# Editing an antibody Fv against a stage 0 sporulation protein A homolog

The target is a stage 0 sporulation protein A homolog from Desulfosporosinus.

Target sequence: MNINKINVLIADDNRAFNELLCEYLDCQNEIIVVGTAFDGLDAVDLIIKEEPDVVVLDIIMPKLDGVGVINKINSAKINRKPQFIMLSAMGDENITQQALDLGAKYFIQKPFDMDTLVNKIRELLYDKQLEVSA

Starting Fv, numbered sequentially along each chain (H: heavy, L: light, target residues unprefixed): VH: DVQLQESGPGLVKPSQSLSLTCSVTGYPITEEDLFSWIRQFPGNKLEWMGYILGDRARLFNPSLKSRFSITRDTSKNQFFLKLNSVTTEDTATYYCTRTEIGKRGFVFWGQGTSVTVSS VL: DIQLTQTTSSLSASLGDRVTISCRASQDIKNRLNWYQQKPDGTVKLLIYYASNLQSGVPSRFTASGSGRDYSLAISNLEQEDIATYFCQQTKSFPPTFGGGTKLEIK

The two are predicted to dock like this:
């Protein structure tokens, strides 16, 4: 476990957003983007394969929505479950609450400033470092 | 043909807010469009101000801090700049731009609109 | 921020000449560099992306090269329409930044 880095997977069906966020996160020394997914089923497969620390997860996606992704990962046989940061739109409050009830760590309402997301990821890196030190 | 056109006041007083509109013609704006504002100061210096991607994300030049915002209105096919607490140092020509997916260059540019900040 | 320096602020050349415009970055930008043309009326066009790739619709007499910190734009067989100011711009680091520009005049 590299305690100075945080592995992030991005799951959102908007390809332009995934590309833009990858470029911005690549500028952050402590953040490693380990994969991107454009639907919920690919997200589940990549989470199991890459075992990221954090998943940035859109609530509404093709094939499997964000709640479905969390459910499948909660039941999956993996060494370490990721923390989920949910991206939600106005009007998605019910499904966002379901994701939080299933253990999602944070949510961020779209549209958002990408600095807000980076700050949340950095908080999770700090939590990872405290966990190891304890 | 994609065309972008800036509009707004050419003169703004110090301490007021600058508001500009970018009108997009030739296609309806989408969730995958990356729009930016870029300004050019007297003496030719160009500064990227920030961008907005659909209704998902925004990012701003740190030099503008919290003074600057971008919004959009898909029903009017427009996006907007607001810059608060202007000074004479904000005198510039303001351009709106669009980036194509998969490229990081500013591909489509408006004609630019001149803004003077003066008493 | 990454600074881009275009040492030559203006240059004059004759129709049919070849000119080269230089851009130096404050650090290695790994070919993440674009070139733009700004006409006297203020119209701006992207010419080159990723150091050497010609944007669609740009004449082949525009070429570009470079690596690391040092990049150049070359214009062959100069035409009257090439009267413009040329800017480099980096995309390696946030925020994107521009060079100071090189104004090309034709005698």
């Amino acid at each position: 476990m590299n305690i100075n880095k945080i592995n992030v997977l991005i799951a959102d069906d908007n390809r332009a957003f995934n590309e833009l966020l990858c470029e911005y996160l690549d500028c952050q020394n402590e953040i490693i983007v380990v994969g991107t997914a454009f639907d919920g089923l690919d997200a589940v497969d990549l989470i199991i394969k890459e075992e990221p620390d954090v998943v940035v997860l859109d609530i509404i996606m093709p094939k499997l929505d964000g709640v479905g992704v969390i459910n499948k990962i909660n039941s999956a046989k993996i060494n370490r479950k990721p923390q989920f940061i949910m991206l939600s739109a106005m009007g998605d409050e019910n499904i966002t609450q379901q994701a939080l009830d299933l253990g999602a760590k944070y949510f961020i309402q779209k549209p958002f400033d990408m600095d807000t997301l980076v700050n949340k990821i950095r908080e999770l890196l700090y939590d990872k470092q405290l966990e190891v030190s304890a | 043909d994609v065309q972008l056109q800036e509009s707004g006041p050419g003169l703004v007083k110090p301490s007021q807010s600058l508001s500009l509109t970018c009108s997009v013609t030739g296609y309806p704006i989408t969730e995958e469009d990356l729009f930016s504002w870029i300004r050019q100061f007297p003496g030719n210096k160009l500064e990227w101000m920030g961008y907005i991607l659909g209704d998902r994300a925004r990012l701003f030049n740190p030099s503008l801090k919290s003074r600057f915002s971008i919004t959009r209105d898909t029903s009017k096919n427009q996006f907007f700049l607001k810059l608060n607490s202007v000074t004479t140092e904000d005198t510039a020509t303001y351009y709106c731009t669009r980036t194509e997916i998969g490229k990081r260059g500013f591909v489509f540019w408006g004609q630019g609109t001149s803004v003077t900040v003066s008493s | 921020d990454i600074q881009l320096t275009q040492t030559t602020s203006s240059l004059s050349a004759s129709l049919g000449d070849r000119v080269t415009i230089s851009c130096r970055a404050s650090q290695d930008i790994k070919n993440r560099l674009n070139w733009y043309q700004q006409k006297p009326d203020g119209t701006v066009k992207l010419l080159i992306y990723y150091a050497s790739n010609l944007q669609s619709g740009v004449p082949s007499r525009f070429t570009a090269s470079g690596s690391g910190r040092d990049y150049s734009l070359a214009i062959s067989n100069l035409e009257q329409e090439d009267i413009a100011t040329y800017f480099c711009q980096q995309t390696k680091s946030f925020p994107p930044t521009f060079g100071g520009g090189t104004k090309l005049e034709i005698k």

All structures and outcomes here come from a structure prediction model, and no binding was measured.

## L to F at H:34, R to K at H:56 and H:58

With these three edits, the mutant ranks far worse than the starting design. Originally, H:L34 rests on L20, H:R56 forms salt bridges with D12, D13 and D58, and H:R58 pairs with D113. Both arginines also hydrogen-bond to the target's backbone. The mutant cannot be placed reliably on the target, so its contacts cannot identify a culprit. The starting design remains the parent sequence.

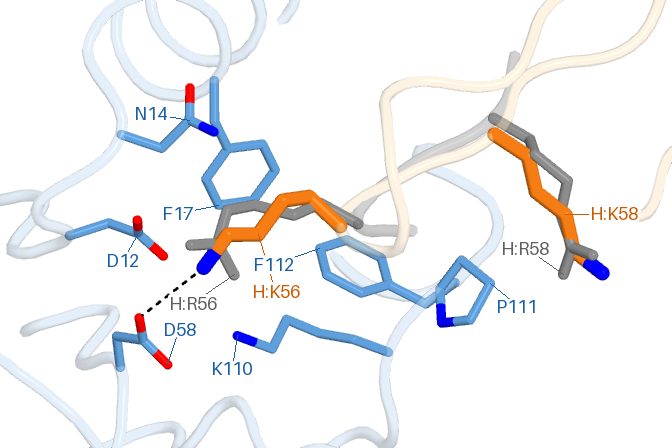
R to K at H:56 and H:58 near D12, D58, K110 and F112, with old side chains gray, new ones orange and target residues blue. In every panel, a dashed line is a polar contact in that particular model; a bond that most other predictions lack is treated as absent in the text.

## G to S at H:102, S to D at L:93

The predicted effect of this pair is positive. Before and after, H:102 in CDR-H3 only grazes E19, and L:93 in CDR-L3 only grazes C27. Serine might restrain a loop that glycine leaves flexible, but the contacts do not explain the gain. Both edits enter the parent sequence.

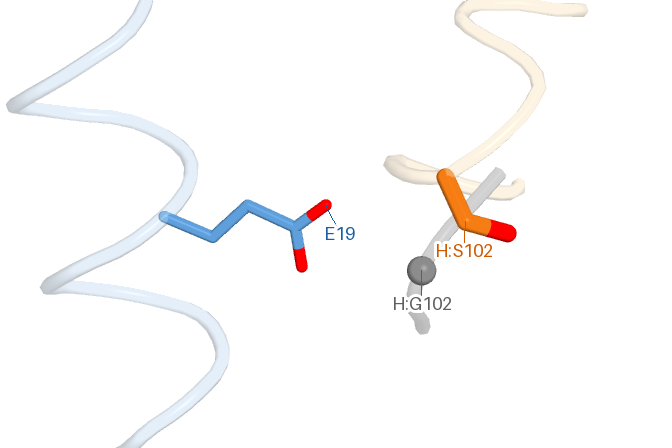
G to S at H:102, beside E19.

## D to S at H:55

This mutant ranks about level with the parent sequence. Either side chain sits at the fringe of K110 and P111, so the aspartate's charge apparently contributes little. Nearby, H:A57 gains contact with F112. The edit is not kept.

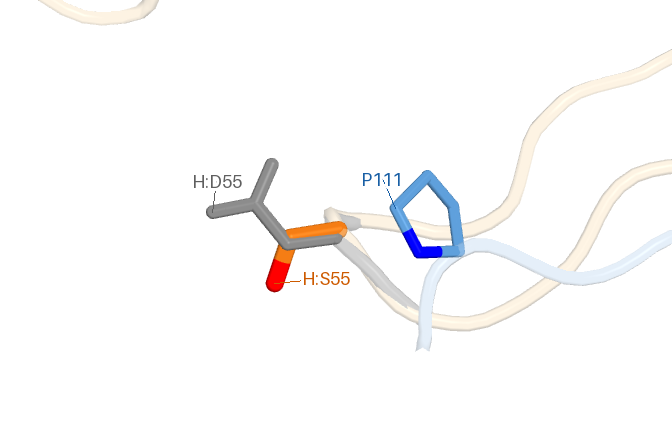
D to S at H:55, beside P111.

## R to H at H:104

The modelled interaction is essentially unchanged. In the parent sequence, H:R104 lies against E23 and forms a salt bridge with it. Histidine keeps the packing without the bridge, suggesting that this charge pair is dispensable. Arginine stays.

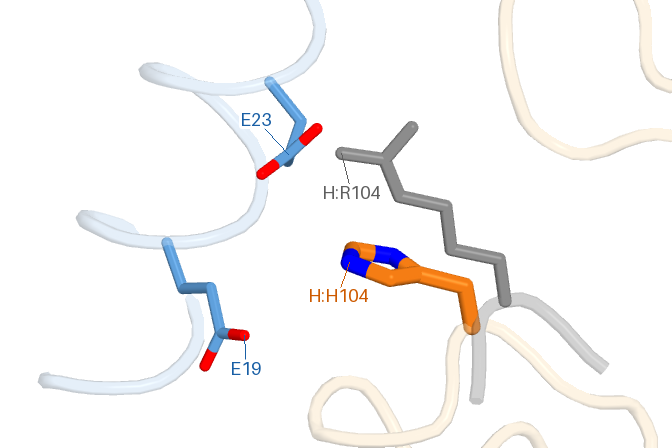
R to H at H:104, with E19 and E23.

## L to F at H:34, I to V at H:101

Together, these edits weaken the modelled interaction. The phenylalanine reaches beyond L20 to A16 and F17, while the shorter valine keeps A16 but loses E19. H:E32 and H:L53 come away from A16, and H:E31 loses its backbone hydrogen bond to N14. The ring may crowd its neighbors off this helix, though the valine could also be responsible. Neither edit is kept.

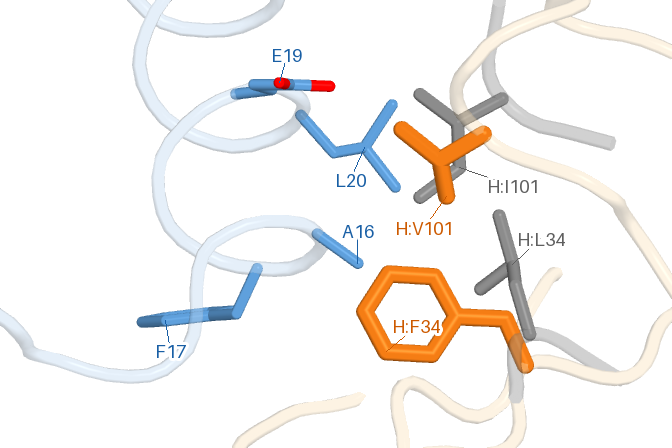
L to F at H:34 and I to V at H:101, with A16, F17, E19 and L20.

## D to S at H:55, R to Q at H:104, D to V at L:93

This mutant ranks worse. H:Q104 still touches E23 but cannot form a salt bridge, while H:55 and L:93 stay peripheral. New bridges join L:R32 to E23 and H:K65 to D115. Since the serine alone was neutral, suspicion falls on the other edits or the combination, but the contacts offer no clear cause. The parent sequence stands.

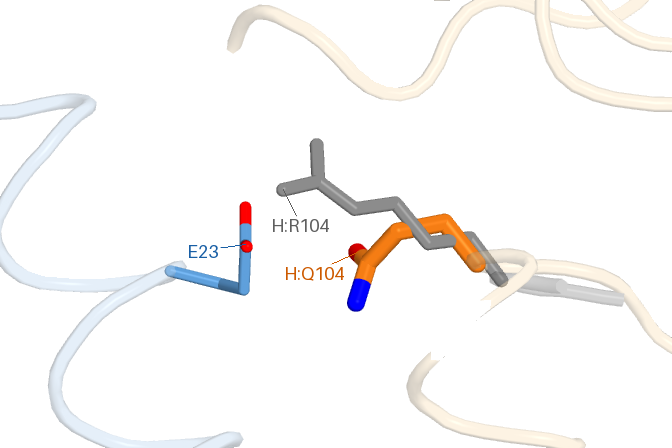
R to Q at H:104, beside E23.

## R to D at H:56

Reversing this charge has a negative predicted effect. H:R56 bridges to D12 and D58 and packs against F17, although it lies close to the like-charged K110. Aspartate pairs with K110 and hydrogen-bonds to N14, but gives up those bridges and F17. A negative charge near the target's aspartates, together with lost nonpolar contact, probably outweighs the new pairing. The edit is discarded.

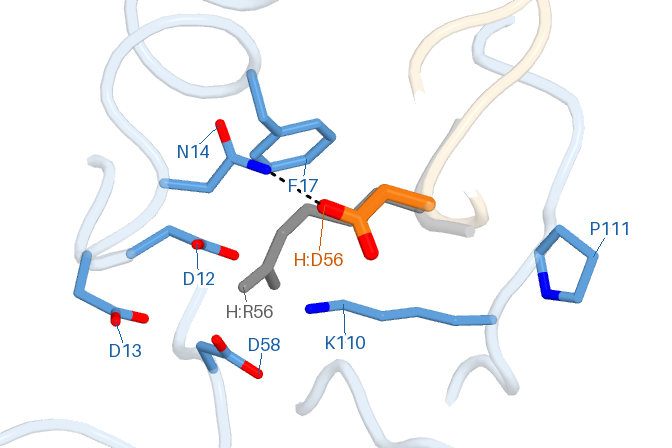
R to D at H:56, among D12, N14, F17, D58 and K110.

## A to Q at H:57, R to T at H:104, D to Q at L:93

The modelled interaction becomes far weaker. H:A57 fits against F17 and M114, and the longer glutamine adds packing and a hydrogen bond to F112. However, backbone hydrogen bonds from H:R56 to F112 and from H:R58 to M114 disappear, as does the H:R58 bridge to D113. H:T104 loses the E23 bridge, and L:Q93 remains marginal.

Extra bulk at H:57 plausibly pries CDR-H2 from the target's backbone, although that edit is not tested alone. None of the three is retained.

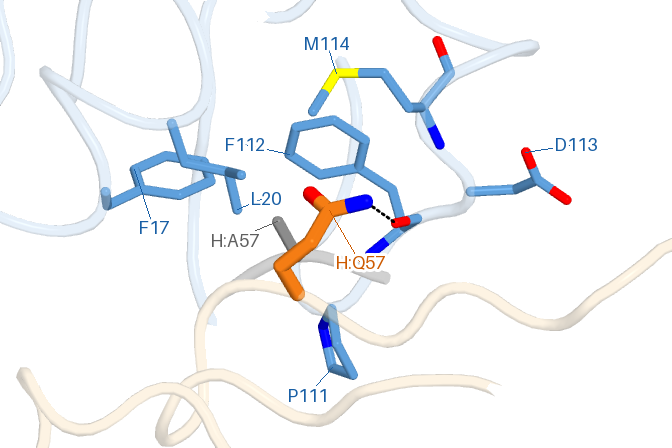
A to Q at H:57, with F17, F112, D113 and M114.

## R to V at H:56

This single edit ranks better. Valine gives up the bridges to D12 and D58 but keeps the packing on F17 and K110 and the backbone hydrogen bond to F112. H:A57 and H:R58 now also lie against F112, while H:R58 and H:F60 lose D113.

An uncharged side chain probably suits this mixed pocket because it covers F17 without repelling either K110 or the aspartates. H:V56 joins the parent sequence.

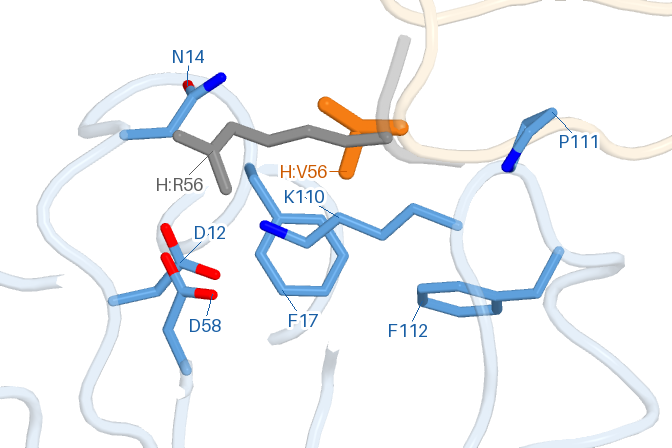
R to V at H:56, with D12, F17, D58, K110 and F112.

## E to D at H:31, L to I at H:59, P to K at L:96

The modelled interaction gets stronger with this trio. H:D31 preserves the backbone hydrogen bond to N14. H:I59 adds L20 to the leucine's contacts with Y24 and M114, extending across a hydrophobic patch. L:K96 forms a salt bridge with E23, where proline had no persistent contact.

Elsewhere, framework residue H:K65 pairs with D113 and D115, and H:F60 regains D113, while H:R58 loses its hydrogen bond to P111. Both packing and charge pairing could contribute. All three edits are carried forward.

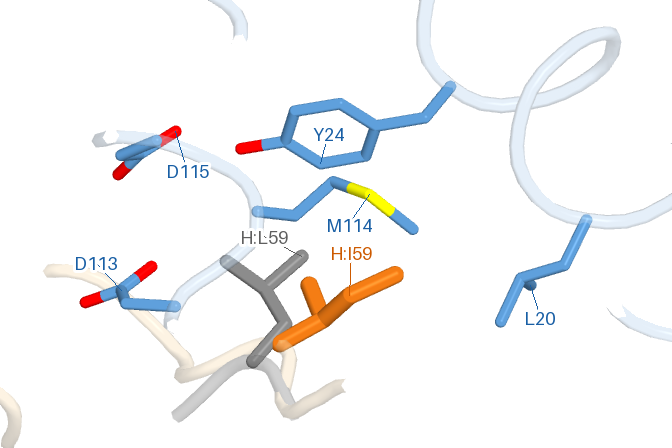
L to I at H:59, with L20, Y24 and M114.

## V to H at H:56, F to W at H:60, K to Q at L:96

Here the predicted effect is negative. H:H56 adds contact with N14 and a hydrogen bond to K110, and H:W60 hydrogen-bonds to D113 where phenylalanine packed. However, L:Q96 lets go of E23, H:K65 loses its bridges, and H:Y51 leaves L20. The new hydrogen bonds seem not to repay these losses. The parent sequence is unchanged.

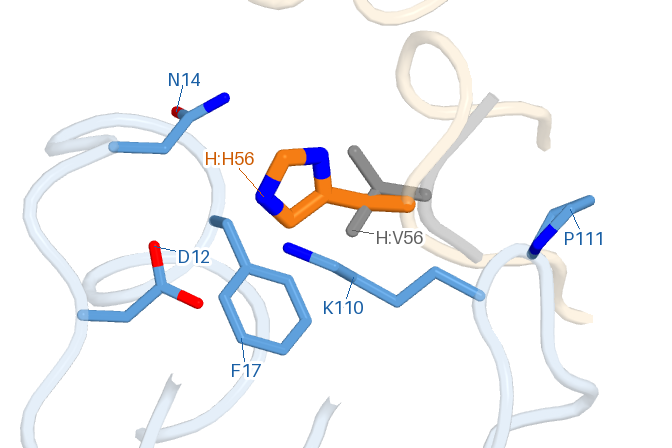
V to H at H:56, with N14, F17 and K110.

## R to S at H:58, D to T at L:93

The pair ranks about the same as the parent sequence. H:S58 loses the arginine's packing on P111 but preserves the backbone hydrogen bonds to F112 and M114. L:T93 only brushes C27, which the aspartate now packs against. At H:58, the main chain appears to matter more than the side chain. Neither edit is adopted.

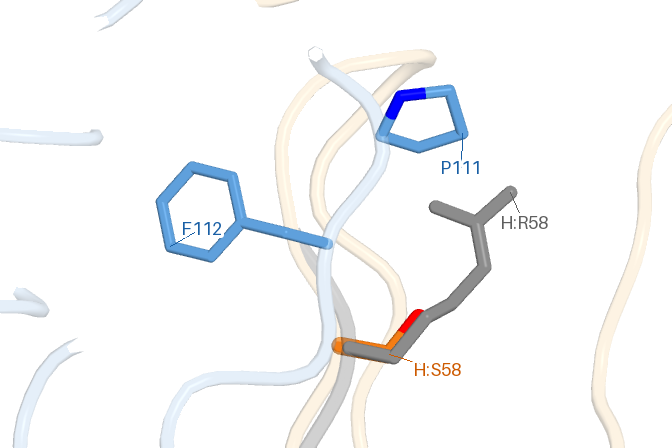
R to S at H:58, with P111 and F112.

## V to R at H:56, K to P at L:96

Restoring these starting residues gives a mutant that ranks worse. H:R56 bridges to D12, D13 and D58 but again sits near K110. L:P96 loses the E23 bridge, and H:Y51 slips off L20. This agrees with the earlier preference for valine over arginine, though it leaves the lysine's own contribution unresolved. H:V56 and L:K96 stay.

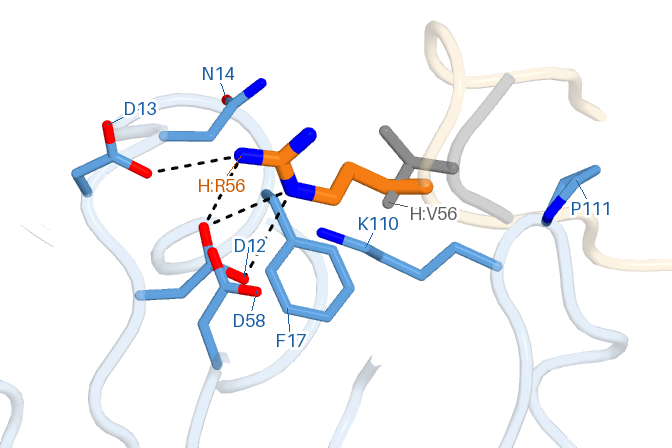
V to R at H:56, among D12, D13, F17, D58 and K110.

## D to N at H:31, V to Y at H:56, F to H at H:60

The predicted effect is roughly neutral. H:N31 keeps the backbone hydrogen bond to N14. H:Y56 retains valine's contacts and adds hydrogen bonds to D12, D58 and K110. H:H60 hydrogen-bonds to D113, while H:K65 loses its bridge there. A large uncharged residue thus seems tolerable at H:56, although the edits may offset one another. They are not kept.

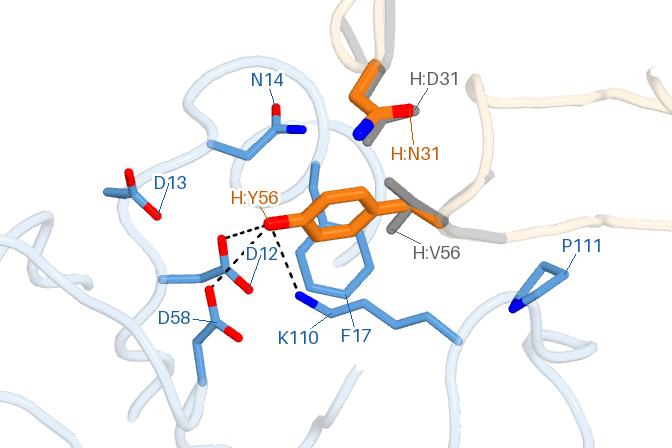
V to Y at H:56 and D to N at H:31, with D12, N14, F17, D58 and K110.

## The resulting design

The best design carries H:D31, H:V56, H:I59, H:S102, L:D93 and L:K96. It ranks far better than the start, and its interface is predicted with confidence.

Final sequence: VH: DVQLQESGPGLVKPSQSLSLTCSVTGYPITDEDLFSWIRQFPGNKLEWMGYILGDVARIFNPSLKSRFSITRDTSKNQFFLKLNSVTTEDTATYYCTRTEISKRGFVFWGQGTSVTVSS VL: DIQLTQTTSSLSASLGDRVTISCRASQDIKNRLNWYQQKPDGTVKLLIYYASNLQSGVPSRFTASGSGRDYSLAISNLEQEDIATYFCQQTKDFPKTFGGGTKLEIK

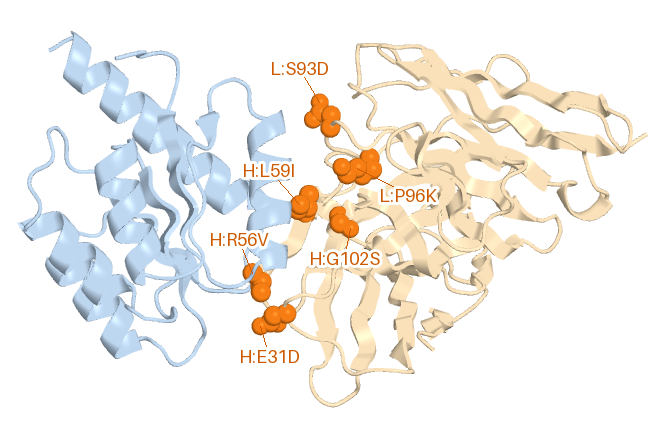
The final complex, with the target pale blue, the binder pale orange and side chains that differ from the start as orange spheres.

## What this target wants from a binder

The predictions favor a CDR-H2 whose backbone, at H:56 and H:58, hydrogen-bonds to F112 and M114. Around it, hydrophobic side chains at H:34, H:51, H:53, H:59, H:101 and L:94 cover A16, F17, L20, Y24 and M114. The clearest side-chain preference is at H:56, where uncharged valine ranks above arginine, and arginine above aspartate.

At the edges, the best model pairs L:K96 and H:R104 with E23, and H:K65 with D113 and D115, though no single bridge is shown to be essential. H:55, H:58 and H:104 each tolerate a smaller polar residue.

The predictions argue against charge at H:56 and, less certainly because those edits came in groups, against added bulk at H:57 or H:34. They favor preserving the backbone pairing and hydrophobic fit over adding polar contacts that disturb them.